User: How does an antibody grip a surface where acidic, basic and greasy side chains lie side by side? The target is a fibronectin type-III domain-containing protein from Percomorphaceae fish, and the binder is an antibody Fv.

Target: DSGGHKTYFYYSIVMDPIENVKPKDSTTMIVEFTPSTGASEYIVRVQNNDGFFREDTVLMSPAEIENLTPFTSYSFSIMAVNSGGRSQPSLSVTGKTGTVMQ

Starting design: VH: QVQLKESGPGLVAPSQSLSITCTVSGLSILTGIFNWVRQPPGKGLEWLGMIFTDGEKLYNSTLKSRLSISKDNSKSQIFLKMNSLQTIDDARYYCVRKHSGISAFEYWGQGTLVTVSA VL: QAVVTQESALTTSPGETVTLTCRSSTGAVTTSNNVNWVQEKPDHLFTGLIGATNKRVPGVPARFSGSLIGDKAALTITGAQTEDEAIYFCALQINKQIVFGGGTKLTVL

Co-folded model of the target and the binder:
């Protein structure tokens, strides 16, 4: 880390796109993203077309998003956060959890 | 050390509007999902709605035409407005934060009692 | 709209294991319902116990555990204590709504 450097986040700043989402298993997705300089944490928004929604706080990439339903598609977006504010969310990226049978 | 404290009018005349403020201390409201929940006297809990970190909102579908939720990050406050109150809206109103990651209703305010006078 | 159903009352004794259940009118309860359990004690003291089906809120005693059993969500108290006498609500996330069950009054003799 750069030591004393801090990036001040405002609502107008948009988080870079998520690089990849992929299943770890039937209930967990791995979200890969490029860390934002100066962020203290990130908020991952998780949704699906059936009205599922939640937010997960993560500290680093890759992030594991647990307790999902097997064989189910989810959309993911991410915000960077520091003491001065939060970014606007990244574009959403879709990924699907694995099957139970493997 | 985290506290959520609801402040409301106590009594509301029928057909008038309710405004409740939730003031949060001990953690930042910049992040997190905040919910409004009510409990009518002697009854169970009813979810009213929530506001996401980015300000997006969801409302109880049966009440959505009467509800508005907002927040002011600089004042550390979350707001509930409900229009057209009737006696059926008598309840204790709670501000509740969901825990990130586990999505539990972790932090509850003490609640504020609202009575609609007949 | 969806109805979430819980036992209205259950009685247990100190040291016993008791299980409270939570069912949905819309079908089997799954991890997508993001099951929550909440405890209410006098006077209007609400405490979150469980989120995401089986994850304890920090500070909640290990005797509380959440699970899915058959088509229902369950809260199990292993080794109930007299202080566990309370009303327990479950809440399910269904189609962009959060729906509370009616609550179970647990009596610990």
């Amino acid at each position: 880390d750069s030591g004393g450097h801090k990036t001040y986040f405002y609502y107008s700043i948009v988080m870079d796109p998520i690089e990849n989402v992929k299943p770890k298993d039937s209930t967990t997705m791995i979200v890969e993203f490029t860390p934002s300089t100066g962020a203290s944490e990130y908020i991952v928004r998780v949704q699906n077309n059936d009205g599922f929604f939640r937010e997960d706080t993560v500290l680093m990439s890759p992030a594991e998003i647990e307790n999902l339903t097997p064989f189910t598609s989810y959309s993911f977006s991410i915000m960077a956060v520091n003491s001065g504010g939060r970014s606007q969310p990244s574009l959403s990226v879709t990924g699907k959890t694995g099957t139970v049978m493997q | 050390q985290v506290q959520l404290k609801e402040s409301g009018p106590g009594l509301v005349a029928p057909s008038q509007s309710l405004s409740i403020t939730c003031t949060v201390s001990g953690l930042s409201i910049l992040t997190g999902i905040f919910n409004w929940v009510r409990q009518p006297p002697g009854k169970g809990l009813e979810w009213l709605g929530m506001i996401f970190t980015d300000g997006e909102k969801l409302y109880n579908s049966t009440l959505k035409s009467r509800l508005s939720i907002s927040k002011d990050n600089s004042k550390s406050q979350i707001f509930l407005k409900m229009n057209s109150l009737q006696t059926i809206d008598d309840a204790r109103y709670y501000c509740v934060r969901k825990h990130s990651g586990i999505s539990a209703f972790e932090y509850w305010g003490q609640g504020t009692l609202v009575t609609v006078s007949a | 709209q969806a109805v979430v159903t819980q036992e209205s009352a259950l009685t247990t004794s100190p040291g016993e294991t008791v299980t409270l259940t939570c069912r949905s009118s819309t079908g089997a309860v799954t991890t997508s319902n993001n099951v929550n359990w909440v405890q209410e004690k006098p006077d209007h003291l609400f405490t979150g116990l469980i989120g995401a089906t089986n994850k304890r809120v920090p500070g909640v005693p290990a005797r509380f555990s959440g699970s899915l059993i058959g088509d229902k969500a369950a809260l199990t108290i292993t080794g109930a204590q007299t202080e566990d006498e309370a009303i327990y609500f479950c809440a399910l996330q269904i189609n962009k709504q959060i729906v509370f069950g009616g609550g179970t009054k647990l009596t610990v003799l």

Reply: The site is made of strands and neighbouring loops, with Arg45 and Glu55 among the nonpolar Ile43, Phe53 and Met79. Covering such a surface displaces water, so buried polar groups need new partners. All structures and outcomes here are computed predictions, plausible but never checked by measurement. Residues are numbered sequentially along each chain, with the binder's marked VH or VL.

User: In CDR-H2, VH Leu58 rests against the target's Phe53. What does L58P do?

Reply: The mutant comes out far behind the starting design in the prediction, with no reliable bound arrangement. Proline lacks leucine's reach and its backbone NH, so it may disturb both the ring contact and the local fold.

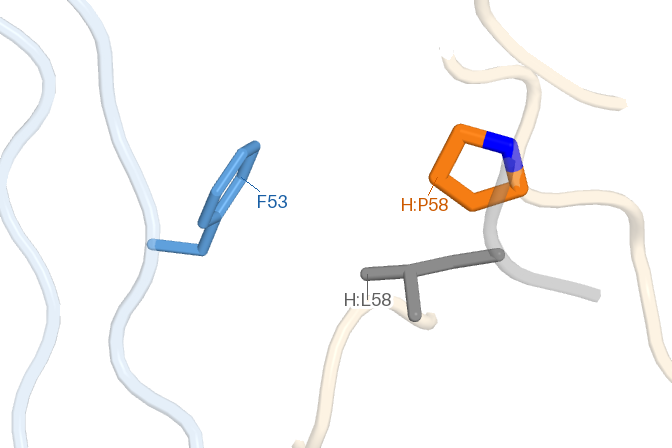
VH L58P beside the target's Phe53, with the old side chain gray, the new one orange and target residues blue. In every panel, a dashed line is a polar contact in that particular model; a bond that most other predictions lack is treated as absent in the text.

User: VL Ser32, in CDR-L1, hydrogen-bonds to the target's Thr69 through both side chain and backbone. How does S32Q fare?

Reply: It comes out ahead in the prediction and becomes the best design so far. VL Gln32 lies against Thr69 and hydrogen-bonds to the target's Asn48. The longer side chain probably helps by reaching a polar partner too distant for serine.

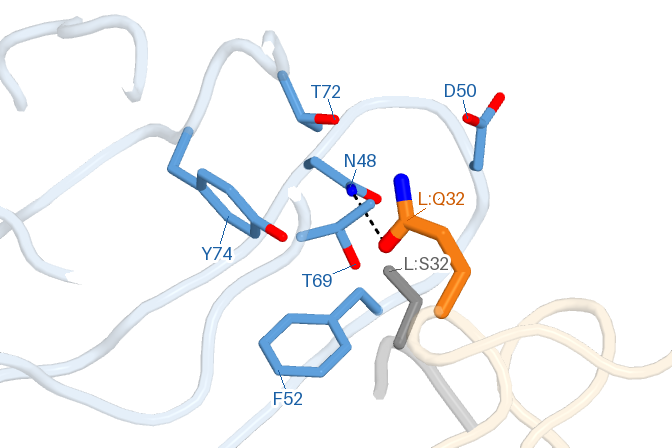
VL S32Q with the target's Asn48, Asp50, Phe52 and Thr69.

User: With S32Q carried forward, what about VH D54I? This CDR-H2 aspartate forms a salt bridge with the target's Arg45, touches Met79 and makes a backbone hydrogen bond to Arg86.

Reply: The prediction puts it far behind the best design so far. Isoleucine touches Arg45, Met79, Arg86 and Pro89, but the salt bridge and hydrogen bond are gone. Nonpolar contact appears to be a poor substitute for a negative charge near these arginines.

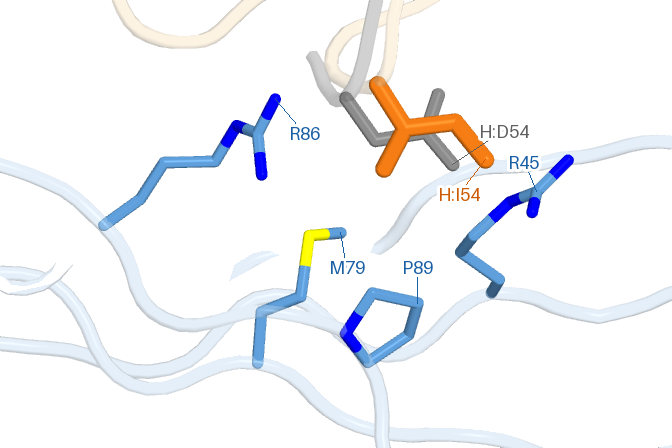
VH D54I with the target's Arg45, Met79, Arg86 and Pro89.

User: VL Ile98, in CDR-L3, also leans on the target's Phe53. What happens with I98P?

Reply: This mutant falls far behind in the prediction, and no dependable complex emerges. Proline could bend the loop or leave the ring poorly covered, and the result cannot separate those explanations.

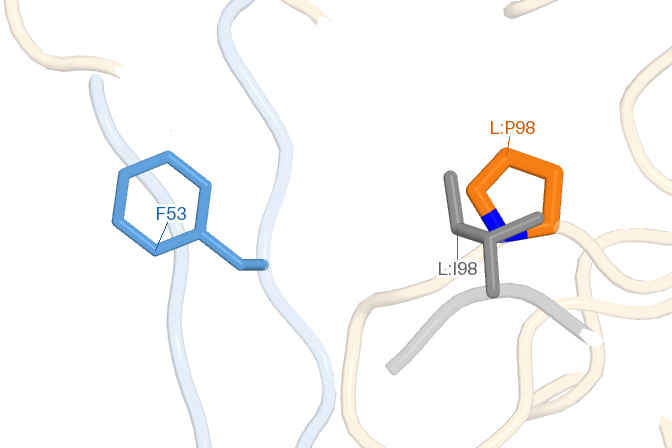
VL I98P beside the target's Phe53.

User: In the same loop, VL Lys96 touches the target's Gly51. And K96V?

Reply: It ends up far behind in the prediction. Valine still touches Gly51 and adds Phe53, while VH Ile33 and VH Gly101 lose contact with the target's Arg54. These shifts do not clearly explain so large a drop. Losing the positive charge near the target's Asp50, or adding a branch close to the backbone, may contribute.

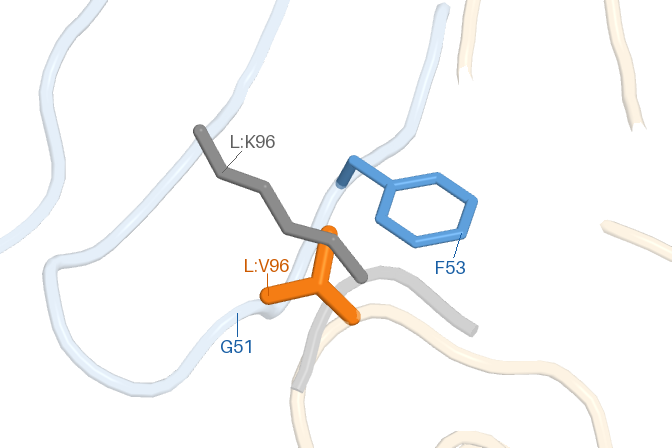
VL K96V with the target's Gly51 and Phe53.

User: Back at VH Asp54, which pairs with the target's Arg45 and contacts Met79 and Arg86, what does D54L give?

Reply: Leucine also comes out far behind in the prediction, here without a credible docked structure. It resembles aspartate in branching but has no charge, so both replacements point to the carboxylate as the likely requirement.

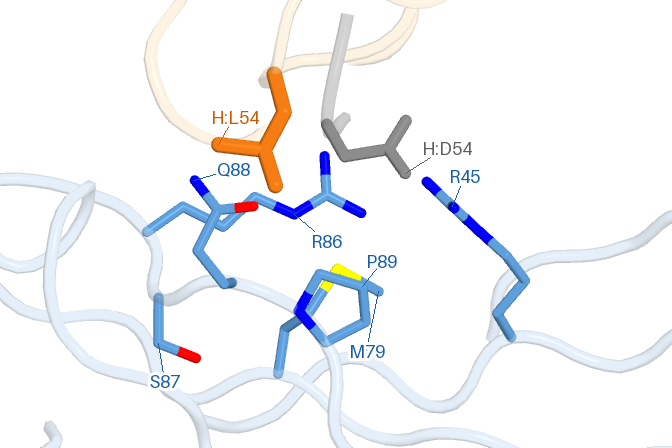
VH D54L with the target's Arg45, Met79, Arg86 and Pro89.

User: VH Gly32, in CDR-H1, only grazes the target's Glu55. How does G32D compare?

Reply: In the prediction it trails far behind. The new aspartate finds no lasting partner on the target. VH Gly101 loses its backbone hydrogen bond with Glu55, and VH Asp54 ends up near that same negative side chain. Adding bulk and charge here probably unsettles the surrounding loops.

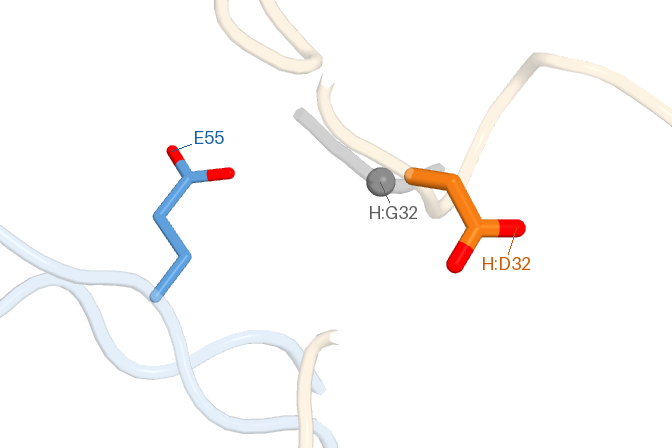
VH G32D near the target's Glu55.

User: VL Asn95, in CDR-L3, just brushes the target's Asp50. What about N95D?

Reply: The two come out about level in the prediction, so the edit is not kept. Aspartate makes only glancing contact with Asp50 and Gly51. The position is probably exposed enough for water to screen the like charges.

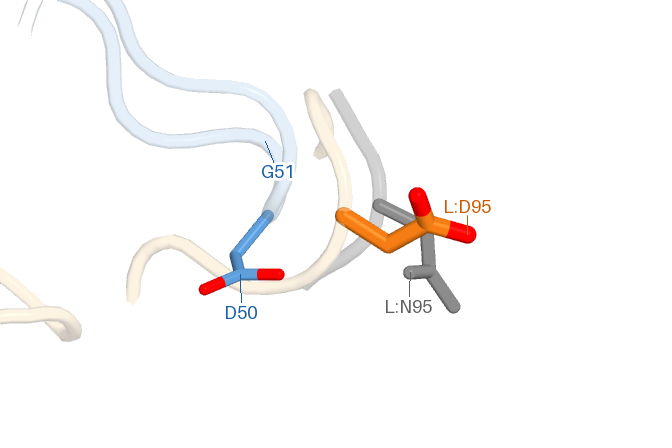
VL N95D with the target's Asp50 and Gly51.

User: VH Leu30, in CDR-H1, sits against the target's Val81 and Gly85. What is the effect of L30R?

Reply: Arginine lands far behind in the prediction, leaving no trustworthy placement of the binder. A long, charged side chain likely suits this nonpolar contact poorly, particularly with the target's Arg86 next door.

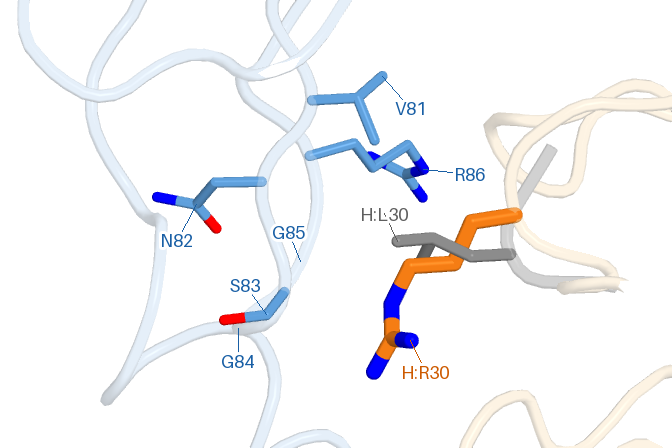
VH L30R with the target's Val81, Gly85 and Arg86.

User: In CDR-H3, VH Ser100 hydrogen-bonds to the side chain and backbone of the target's Thr57. How does S100Q do?

Reply: The prediction places it ahead, and the best design so far now carries VL S32Q + VH S100Q. Glutamine hydrogen-bonds to the target's Glu55, while its backbone pairs with that of Thr57. VH Gly101 gives up a hydrogen bond to the target's Arg54, but engaging two residues along one strand seems to outweigh that loss.

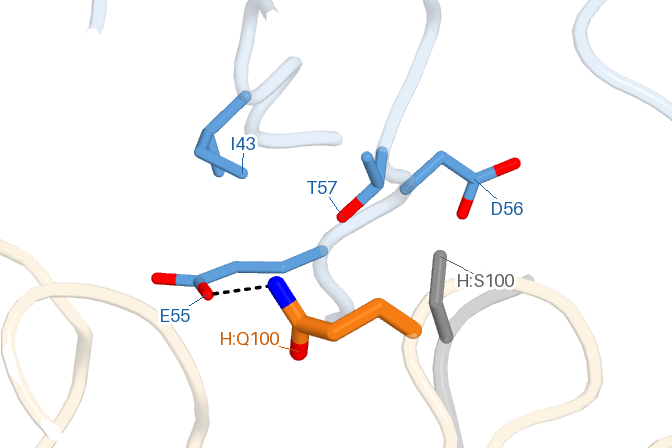
VH S100Q with the target's Ile43, Glu55 and Thr57.

User: In this design, VH Leu30 lies against the target's Gly85 and Arg86. What does L30Q change?

Reply: It comes out behind in the prediction. Glutamine still touches Gly85 and hydrogen-bonds to the backbone of Asn82 and Gly85, but the Arg86 contact goes, as does the backbone pairing of VH Gln100 with the target's Thr57. The new bonds may merely replace ones to water, without repaying the lost nonpolar contact.

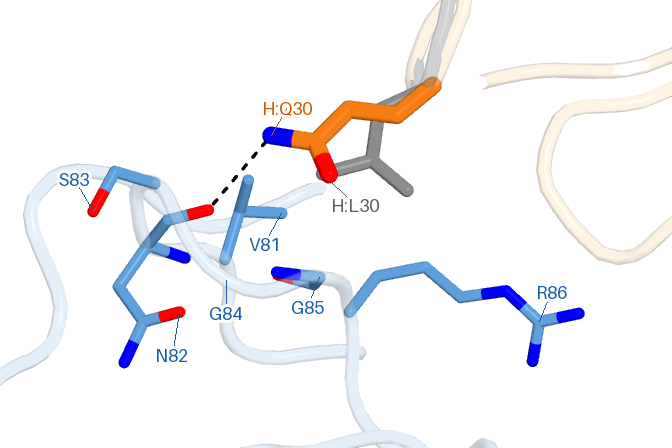
VH L30Q with the target's Asn82, Gly85 and Arg86.

User: VH Thr53, in CDR-H2, touches the target's Ile43 and Met79 and hydrogen-bonds to Glu55 through side chain and backbone. What about T53A?

Reply: That leaves the design far behind in the prediction. Alanine makes only a backbone hydrogen bond to the target's Arg86, and VH Gln100 also loses its bond to Glu55. Threonine probably suits this mixed spot by offering a hydroxyl to the acid and a methyl to the nonpolar neighbours.

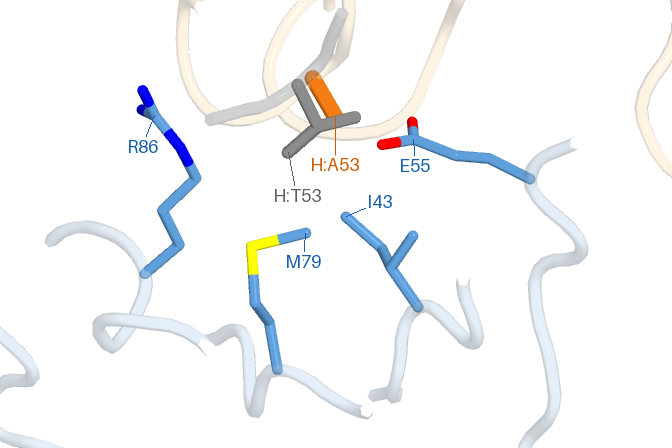
VH T53A with the target's Ile43, Glu55, Met79 and Arg86.

User: Next to it, VH Phe52 presses against the target's Arg45, Phe53 and Glu55. What comes of F52Y?

Reply: Far behind is where the prediction puts it, with no convincing bound structure. Tyrosine adds only a hydroxyl, which suggests that the ring's tip has no room for one or no partner to satisfy it.

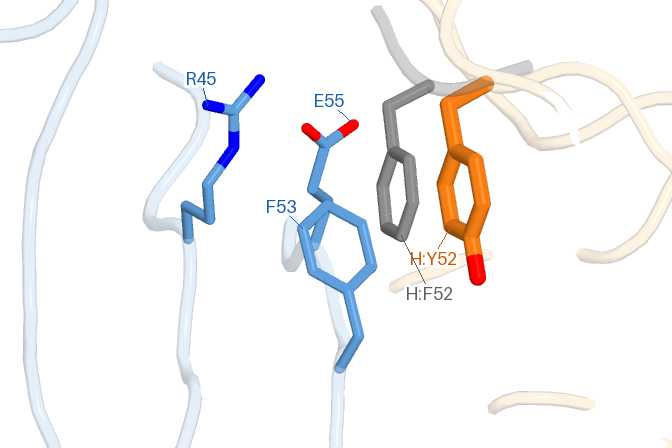
VH F52Y with the target's Arg45, Phe53 and Glu55.

User: VL Ala52, in CDR-L2, touches the target's Asn67. How does A52Y fare?

Reply: It comes out behind in the prediction. Tyrosine keeps Asn67 and both touches and hydrogen-bonds to the target's Arg54. However, VH Ile33 loses Arg54, VL Lys55 loses Asn67, and VH Gly101 loses its backbone bond with Glu55. The large ring seems to gain its contacts at its neighbours' expense.

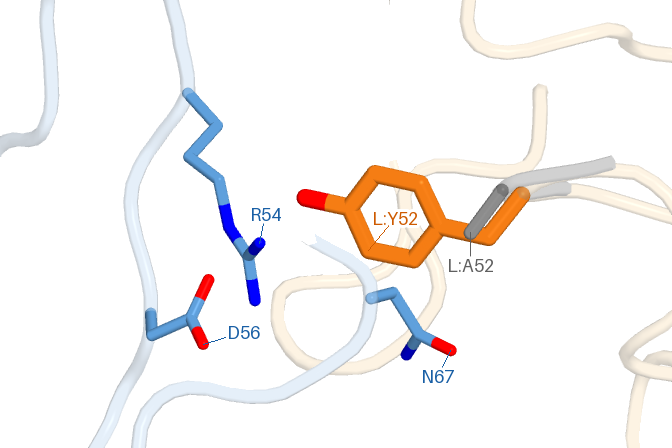
VL A52Y with the target's Arg54, Asp56 and Asn67.

User: And L30I, at the VH leucine that rests on the target's Gly85 and Arg86?

Reply: It finishes roughly even in the prediction, so leucine stays. Isoleucine touches the same two residues. Taken with the arginine and glutamine mutants, this suggests that nonpolar character matters more here than exact branching.

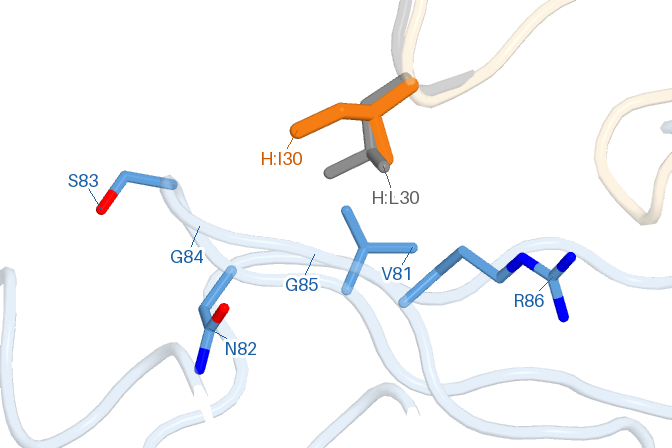
VH L30I with the target's Val81, Gly85 and Arg86.

User: Which design is best overall, and what does this target want from a binder?

Reply: The best carries VL S32Q + VH S100Q. It comes out ahead of the start in the prediction, with a confidently modelled interface.

Final design: VH: QVQLKESGPGLVAPSQSLSITCTVSGLSILTGIFNWVRQPPGKGLEWLGMIFTDGEKLYNSTLKSRLSISKDNSKSQIFLKMNSLQTIDDARYYCVRKHQGISAFEYWGQGTLVTVSA VL: QAVVTQESALTTSPGETVTLTCRSSTGAVTTQNNVNWVQEKPDHLFTGLIGATNKRVPGVPARFSGSLIGDKAALTITGAQTEDEAIYFCALQINKQIVFGGGTKLTVL

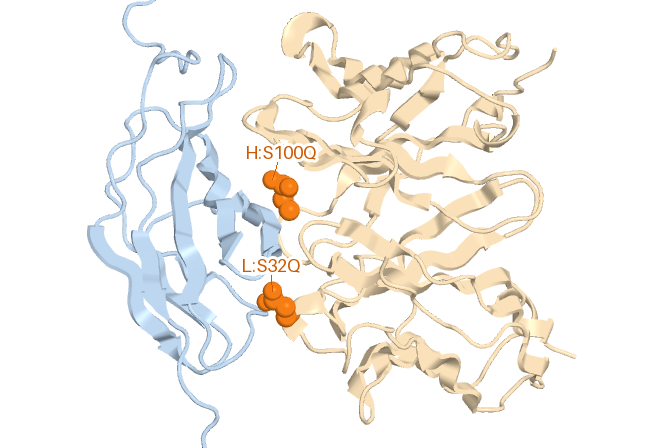
The whole final complex, with the target pale blue, the binder pale orange and the side chains that differ from the start as orange spheres.

The predictions favor a CDR-H2 that matches the target's mixed chemistry: phenylalanine at VH 52 against Arg45, Phe53 and Glu55, threonine at VH 53 between Glu55 and the nonpolar Ile43 and Met79, and aspartate at VH 54 for Arg45. VH Glu56 also pairs with Arg45, though no mutant tests it.

VH Leu58 and VL Ile98 cover the target's Phe53, although only proline is tried in their place. Leucine or isoleucine suits VH 30, against Gly85 and Arg86. Glutamine is favored over serine at VL 32 and VH 100, where it reaches the target's Asn48 and Glu55 respectively. VL 95 accepts asparagine or aspartate.

The predictions argue against proline beside the target's Phe53, loss of the acid at VH 54, alanine at VH 53, an added hydroxyl at VH 52 and polar side chains at VH 30. They also prefer glycine to aspartate at VH 32, alanine to tyrosine at VL 52 and lysine to valine at VL 96. New contacts appear to pay only when the central salt bridges, hydrogen bonds and close packing survive.